Side-chain swaps in a minibinder against an actinomycete polyketide cyclase family protein

The target is an actinomycete protein of the polyketide cyclase/dehydrase and lipid transport family, and the sequence used may be one domain of it. The binding site is largely nonpolar. It takes in the target loop L58–G59–P60, a loop at S85, the loop from G113 to T116, and a helix carrying I119, M122 and K125.

Target sequence: MATATGTIELASSAPDVWRAATDFGRFPEWLAIHRKWVGDHPVGPVVGESCQQEVVLLGPPATITWTVATVVPDTALELTGRGPSGIRARFSCSVASVGAITELTLELEFTGGPLTGPIDVMIEKSAKSQLEASLEKFRAMVS

The starting design is a 67-residue minibinder that meets the site with two helices. Helix 1 presents S9, H10, E13, L14, M17, H20 and R24 to the target loops, while helix 2 presents F45, V49, A52 and K56, mainly to the target helix and the adjoining loops.

Starting sequence: SKRRRKLESHRKELRAMLSHTRRRLKRAENAPDRNSKKAKAMMAFLRKVIEALKAKLAEVEAQLAAL

Structure prediction before any mutation:
């Protein structure tokens, strides 16, 4: 299993951060793994809705079919997904107010398929680097 | 069988990743900035990915041969 987490502190309010982070149409502006939406994306995060995203992480572009699993407005979004060759994915976005700042945490998880053992570590390294880059772009976008 | 089909799917994915990573390495080796510290680090990483993919592919191929 490959898991990566990134966290950043922001001056924007938790509702504004959550709204920006869950605006699927803006993913091309900041989310480094995002290559394109395959077909339509959801207007907003609604539990049970699904969409297809082409992502680039380590190998060639791969399409993940996401389903919105959890929505807690202004606080949390969780997507669960299926990729090629039995790969399963999870993406979560968490927003918390800590005093005068807002903390945004992103998490990616990949399990299953042929990518196990040492390859998991390489996927984790790439995912963490790309989440960190994404969060810096996100800060710029909302600043 | 289910096991054979699963292993054949894994083999296909590993071959695609290996081919992709080899192309990335070849492009990096031929790039104008190939001698930069950043480019050398990227190439070293890609070589490690290639070796890991080759090892995993060999495991899958051995399992298929044993069926």

All structures and binding outcomes here come from computation, and none has been measured. Each variant is compared with the reference, meaning the best design so far, which is initially the starting design.

Binding-wise, the S9→A + L14→V variant is predicted to be impaired. In the reference, binder S9 hydrogen-bonds to target S85 and binder L14 lies against target P114. Alanine lacks the hydroxyl and valine has a shorter reach, so either swap could loosen this end of helix 1. The variant has no reliably modelled placement on the target.

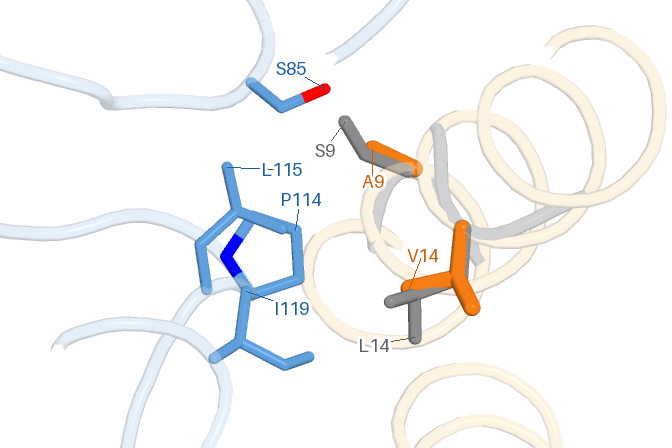
L14→V and S9→A overlaid on the reference pose near target S85, P114, L115 and I119, with old side chains gray, new ones orange and target residues blue. Only one of the repeated predictions is pictured each time, with dashes for its possible hydrogen bonds; the text counts only contacts that most of the models share.

Versus the reference, M17→K + F45→L is probably the weaker binder. Binder M17 rests on target L58, G59 and L115, and binder F45 spans target L58, M122 and K125. Lysine brings a charge to a nonpolar patch, and leucine offers less surface than the ring. Both are plausible costs, although no dependable complex emerges to confirm them.

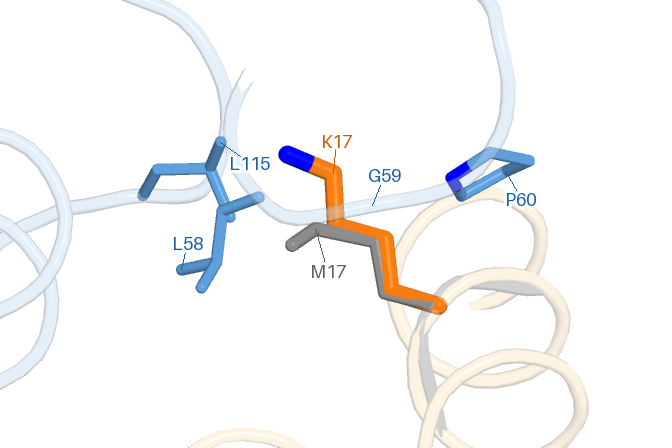
M17→K overlaid on the reference pose near target L58, G59, P60 and L115.

Relative to the reference, E13→R + F45→A + A52→S is expected to make the interaction weaker. Binder E13 lies against target S85 and P114, while binder F45 and A52 both meet target M122. The swaps reverse a charge, remove a ring and add a hydroxyl beside methionine. Thinner nonpolar cover of M122 may be responsible, but the variant's position is unresolved.

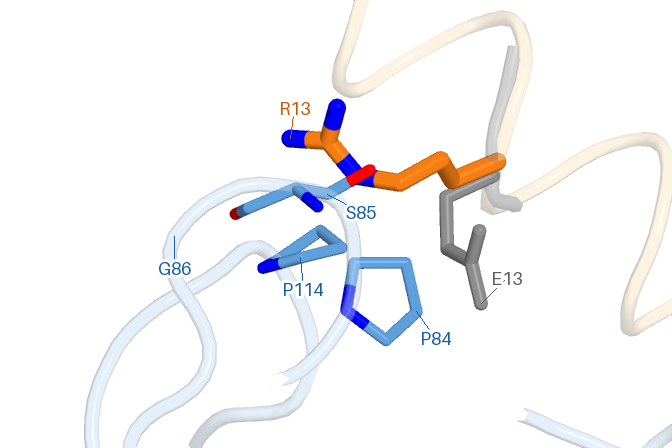
E13→R overlaid on the reference pose near target P84, S85, G86 and P114.

The complex with the binder bearing H10→D + Q63→E is likely looser than with the reference. Binder H10 sits on target G113 and P114, whereas binder Q63 makes no lasting contact. The modelled placement is uncertain, but position 10 is the more obvious suspect, since a short, charged aspartate is a poor substitute for a ring lying against proline.

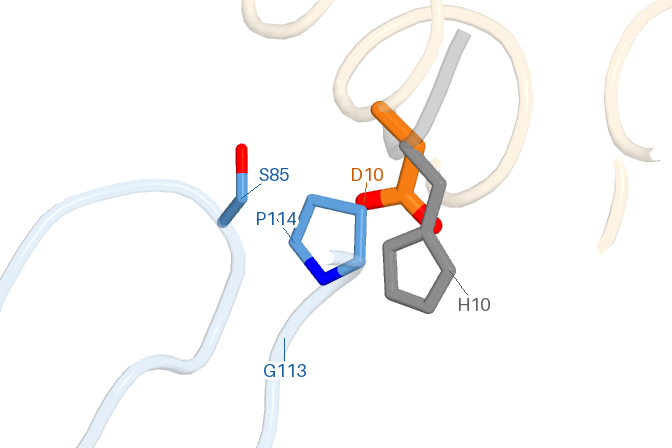
H10→D near target S85, G113 and P114.

With H20→E + K48→Q, predicted binding goes down. Binder H20 hydrogen-bonds to the backbone of target G59 and lies across G59 and P60, while binder K48 only grazes target M122. Glutamate has no ring and cannot normally donate a hydrogen bond, so it may fit this loop poorly. No trustworthy pose is available to check this.

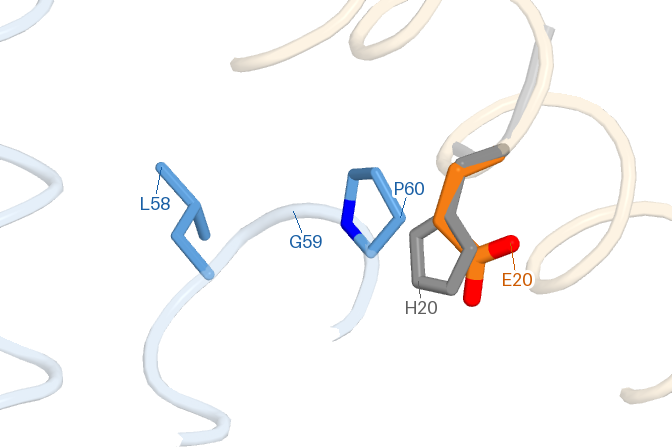
H20→E overlaid on the reference pose near target L58, G59 and P60.

The S9→F + K56→R variant is computed to have impaired binding. Phenylalanine removes the hydroxyl with which binder S9 engages target S85. Binder K56 runs along target P114 and I119 and hydrogen-bonds to T116; arginine keeps its charge but ends in a broader group. Either change could disturb the fit, and the variant finds no convincing position.

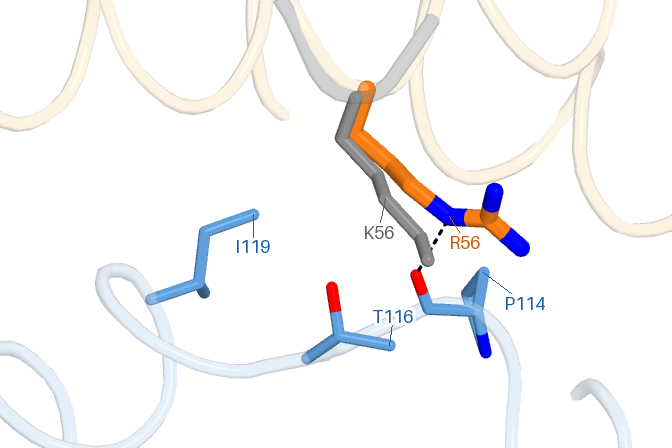
K56→R near target P114, T116 and I119.

Against the reference, M17→Q + K48→A is probably an equally good binder. Its pose, however, is different. Binder Q17 brushes target V71 and V72 instead of resting on L58, G59 and L115, and binder A48 skims target T75 instead of M122. These faint contacts do not explain the tie or show that the original site tolerates the swaps. The reference is retained.

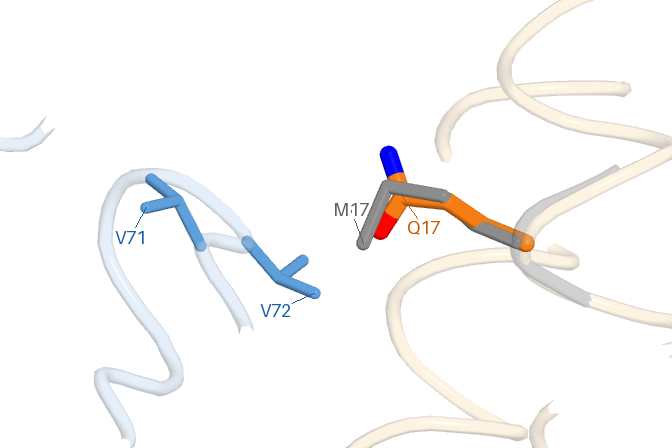
M17→Q near target V71 and V72, with the reference binder overlaid on the variant's pose.

Relative to the reference, A39→G + A44→E + A52→I is predicted to weaken the interaction. Of these binder positions, only A52 has a steady contact, with target M122. A branched isoleucine may crowd that spot, and glycine at 39 may destabilize helix 2. Without a well-defined complex, the two explanations cannot be told apart.

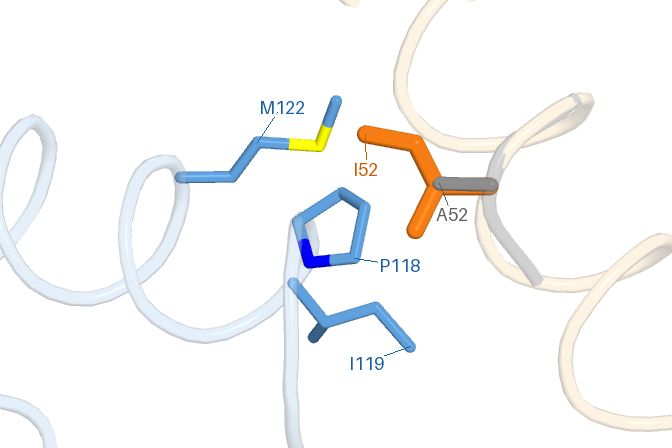
A52→I overlaid on the reference pose near target P118, I119 and M122.

The complex carrying R24→L + K48→E is likely looser than the reference complex. Binder R24 hydrogen-bonds to the backbone of target L58, which a leucine side chain cannot do. The other swap reverses the charge at binder position 48, on the fringe of target M122. Either may contribute, and the variant's placement remains in doubt.

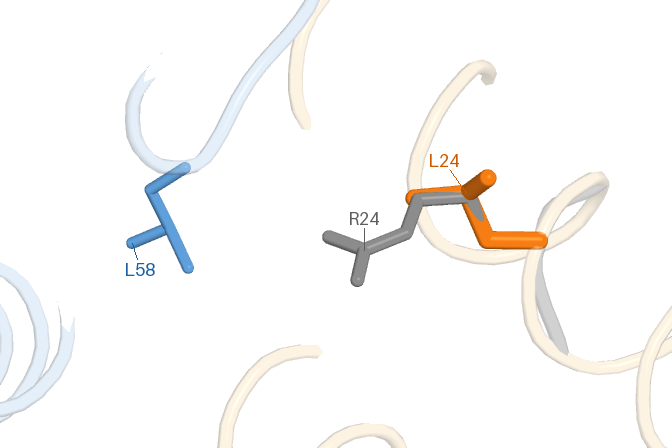
R24→L overlaid on the reference pose near target L58.

If S9→K + R24→Y + K48→R is introduced, computed binding falls. Binder S9 and R24, which hydrogen-bond to target S85 and L58, give way to side chains of quite different shape, while the swap beside target M122 is conservative. Disturbing both ends of the helix 1 contact surface could account for the loss, though no firm pose is obtained.

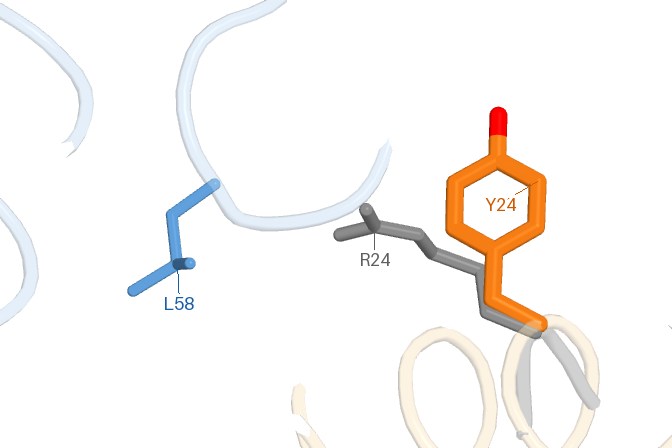
R24→Y overlaid on the reference pose near target L58.

In terms of binding, E13→Q + L14→E + F45→L is predicted to be impaired. Glutamine preserves the size of binder E13 beside target S85 and P114, but glutamate at 14 puts a charge where leucine met that proline. Binder position 45 also loses its ring over target L58, M122 and K125. Reduced nonpolar contact is a reasonable inference, although the binder cannot be placed with confidence.

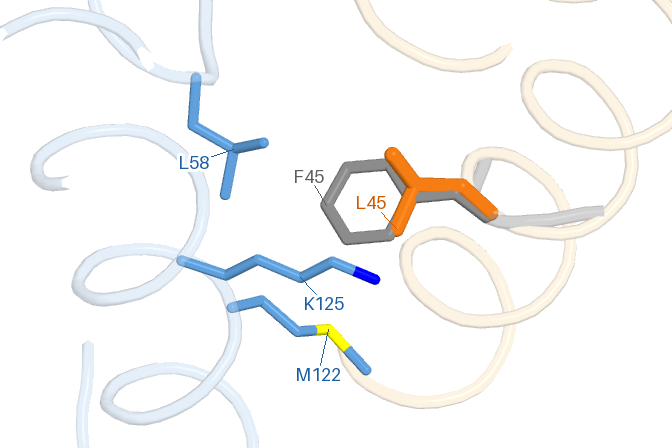
F45→L overlaid on the reference pose near target L58, M122 and K125.

Versus the reference, E13→F + L46→Y + L53→V is predicted to be a much stronger binder. Binder F13 keeps the glutamate's contacts with target S85 and P114 and extends to P84 and I87. Binder V53 settles against target I119, which leucine only grazed, while position 46 has no steady contact before or after. Elsewhere, binder A52 moves from target M122 to P118, and binder M17 loses target L115.

An aromatic ring suits a patch lined by prolines and isoleucine, so F13 is a plausible source of the gain, but its share is not isolated. All three swaps are carried forward in the new reference.

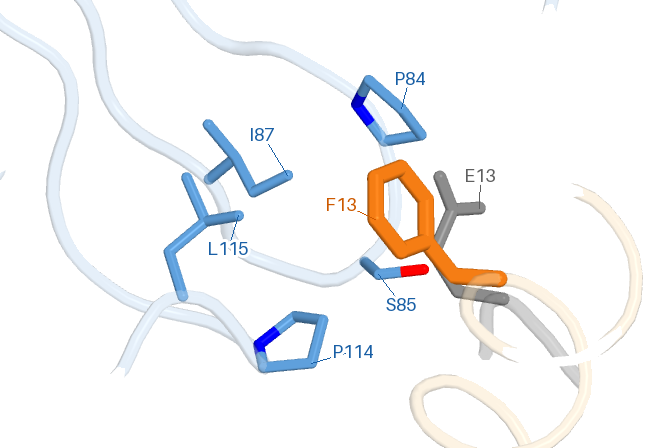
E13→F near target P84, S85, I87, P114 and L115.

Compared with this reference, F13→Q + F45→V is expected to make the interaction weaker. The binder adopts another pose. Binder Q13 leaves the patch around target P84 and P114 to lie against T70, with a backbone hydrogen bond. Binder V45 meets target S94, A96 and E103 instead of L58, M122 and K125. The relocation suggests that one or both rings help hold the binder at its site.

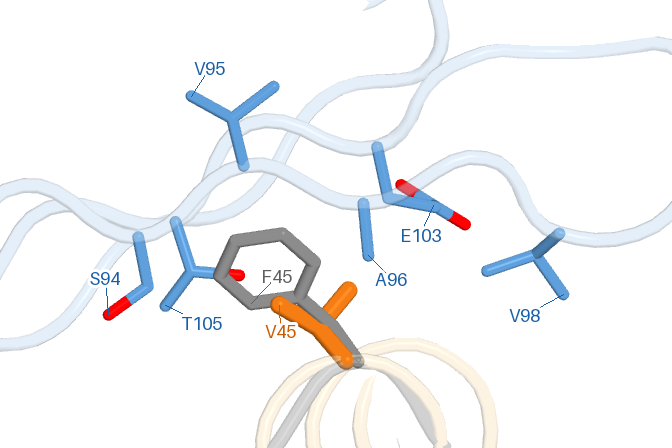
F45→V near target S94, V95, A96, V98, E103 and T105, with the reference binder overlaid on the variant's pose.

The complex with the binder bearing K48→Q + V49→F is likely tighter than with the reference. Binder Q48 lies against target M122, which lysine hardly reached. Binder F49 keeps the valine's partners, target L58 and M122, but offers them a larger nonpolar face. A neutral side chain and a ring may enclose the methionine better, though neither can be credited alone. Both swaps join the reference.

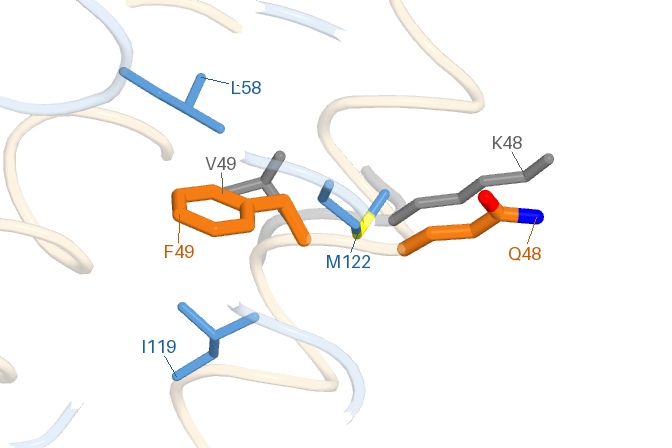
V49→F and K48→Q near target L58, I119 and M122.

With A16→M + H20→F + F49→G, predicted binding drops sharply. Binder M16, like the alanine, only skims target P60. Binder F20 still covers target G59 and P60 but lacks the histidine's hydrogen bond to the G59 backbone. Binder G49 loses target L58 and scarcely reaches M122, although binder M17 picks up a contact with L58. The missing bond, the gap at 49 and glycine's poor helix propensity could all contribute.

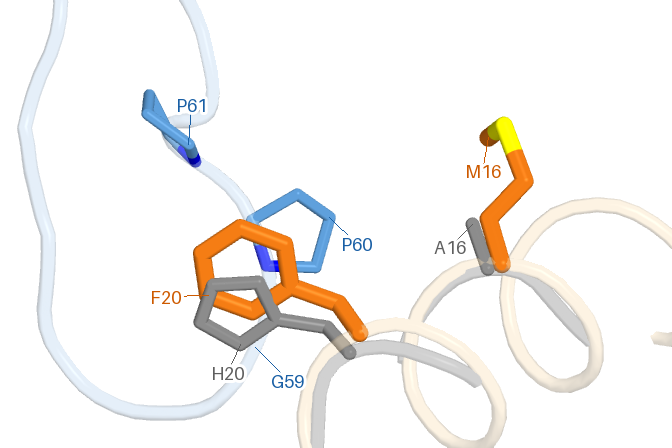
H20→F and A16→M near target G59, P60 and P61.

Binding of the R24→G + F45→L variant is modelled as impaired. Binder R24 no longer has a steady target contact in the current reference, and glycine makes none either. Binder L45 keeps target M122 but loses L58 and K125. This suggests that the ring's breadth matters, in line with the other variants that shrink position 45, although glycine may also soften helix 1.

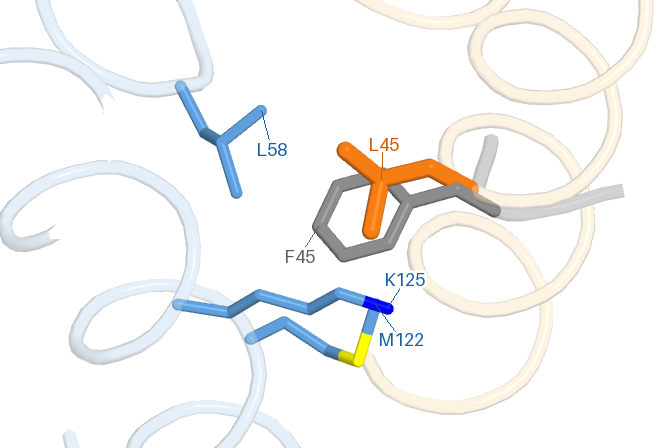
F45→L near target L58, M122 and K125.

Versus the reference, H10→D + F13→L + Q48→G is probably the weaker binder. Binder D10 still hydrogen-bonds to target S85 and touches P114, but gives up the histidine's packing against S85 and G113. Binder L13 keeps target S85 and P114 while losing P84 and I87, and binder G48 is nearly out of reach of target M122. A backbone hydrogen bond between binder S9 and target S85 also disappears. The smaller side chains apparently cover too little of the site.

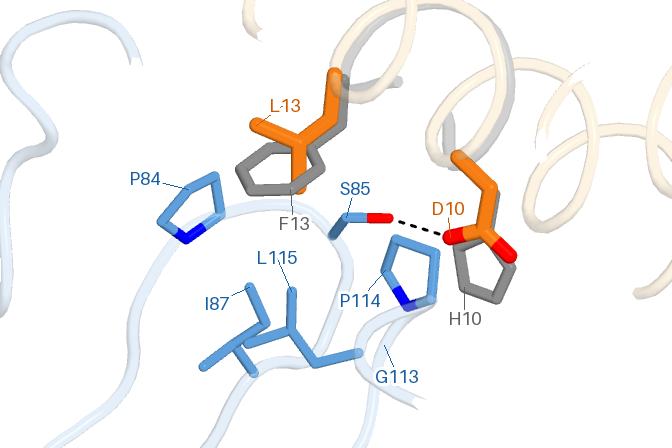
F13→L and H10→D near target P84, S85, I87, G113, P114 and L115.

Relative to the reference, L14→R + K56→E is predicted to make the interaction far weaker. Binder L14 and K56 both lie against target P114, and K56 also reaches I119. Arginine puts a charge in the leucine's place, while glutamate shortens the lysine's hydrocarbon stretch and reverses its charge. Poorer packing around P114 is a likely cause, but there is no reliable pose to inspect.

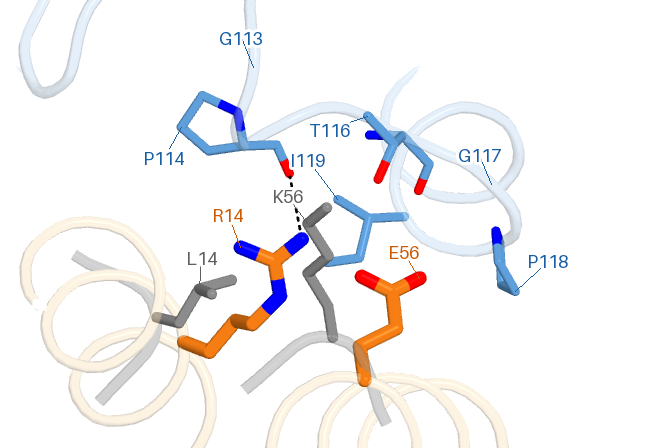
K56→E and L14→R near target G113, P114, T116, G117, P118 and I119.

The best design overall is the starting design with E13→F + L46→Y + K48→Q + V49→F + L53→V. It is predicted to bind far better than the start, and its interface is modelled with confidence.

Final sequence: SKRRRKLESHRKFLRAMLSHTRRRLKRAENAPDRNSKKAKAMMAFYRQFIEAVKAKLAEVEAQLAAL

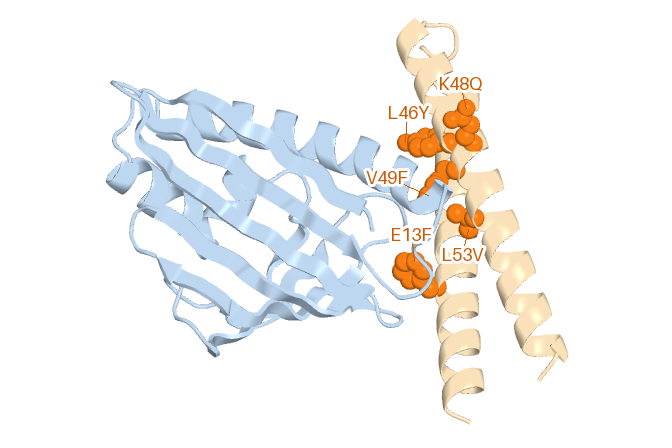
The whole final complex, with the target pale blue, the binder pale orange and side chains that differ from the start as orange spheres.

The predictions favor broad nonpolar cover of two target patches, with the caveat that every variant combines swaps and individual contributions are inferred. At the first patch, they favor an aromatic ring at binder position 13 across target P84, S85, I87 and P114, with leucine at 14 against P114. At the second, they favor phenylalanines at binder positions 45 and 49 over target L58 and M122, flanked by a neutral glutamine at 48. Compact binder residues A52 and V53 meet target P118 and I119, and binder K56 lies along P114 and I119.

The favored polar contacts come from a small hydroxyl at binder position 9, bonded to target S85, and from histidines at 10 and 20, which combine ring packing with hydrogen bonds to the backbone of target S85 and G59. Binder positions 24 and 46 make no steady contact in the final complex. The predictions argue against shrinking the rings at binder positions 13, 45 and 49, replacing either histidine, putting a charge at 14 or an acid at 56, and introducing glycine into the helices.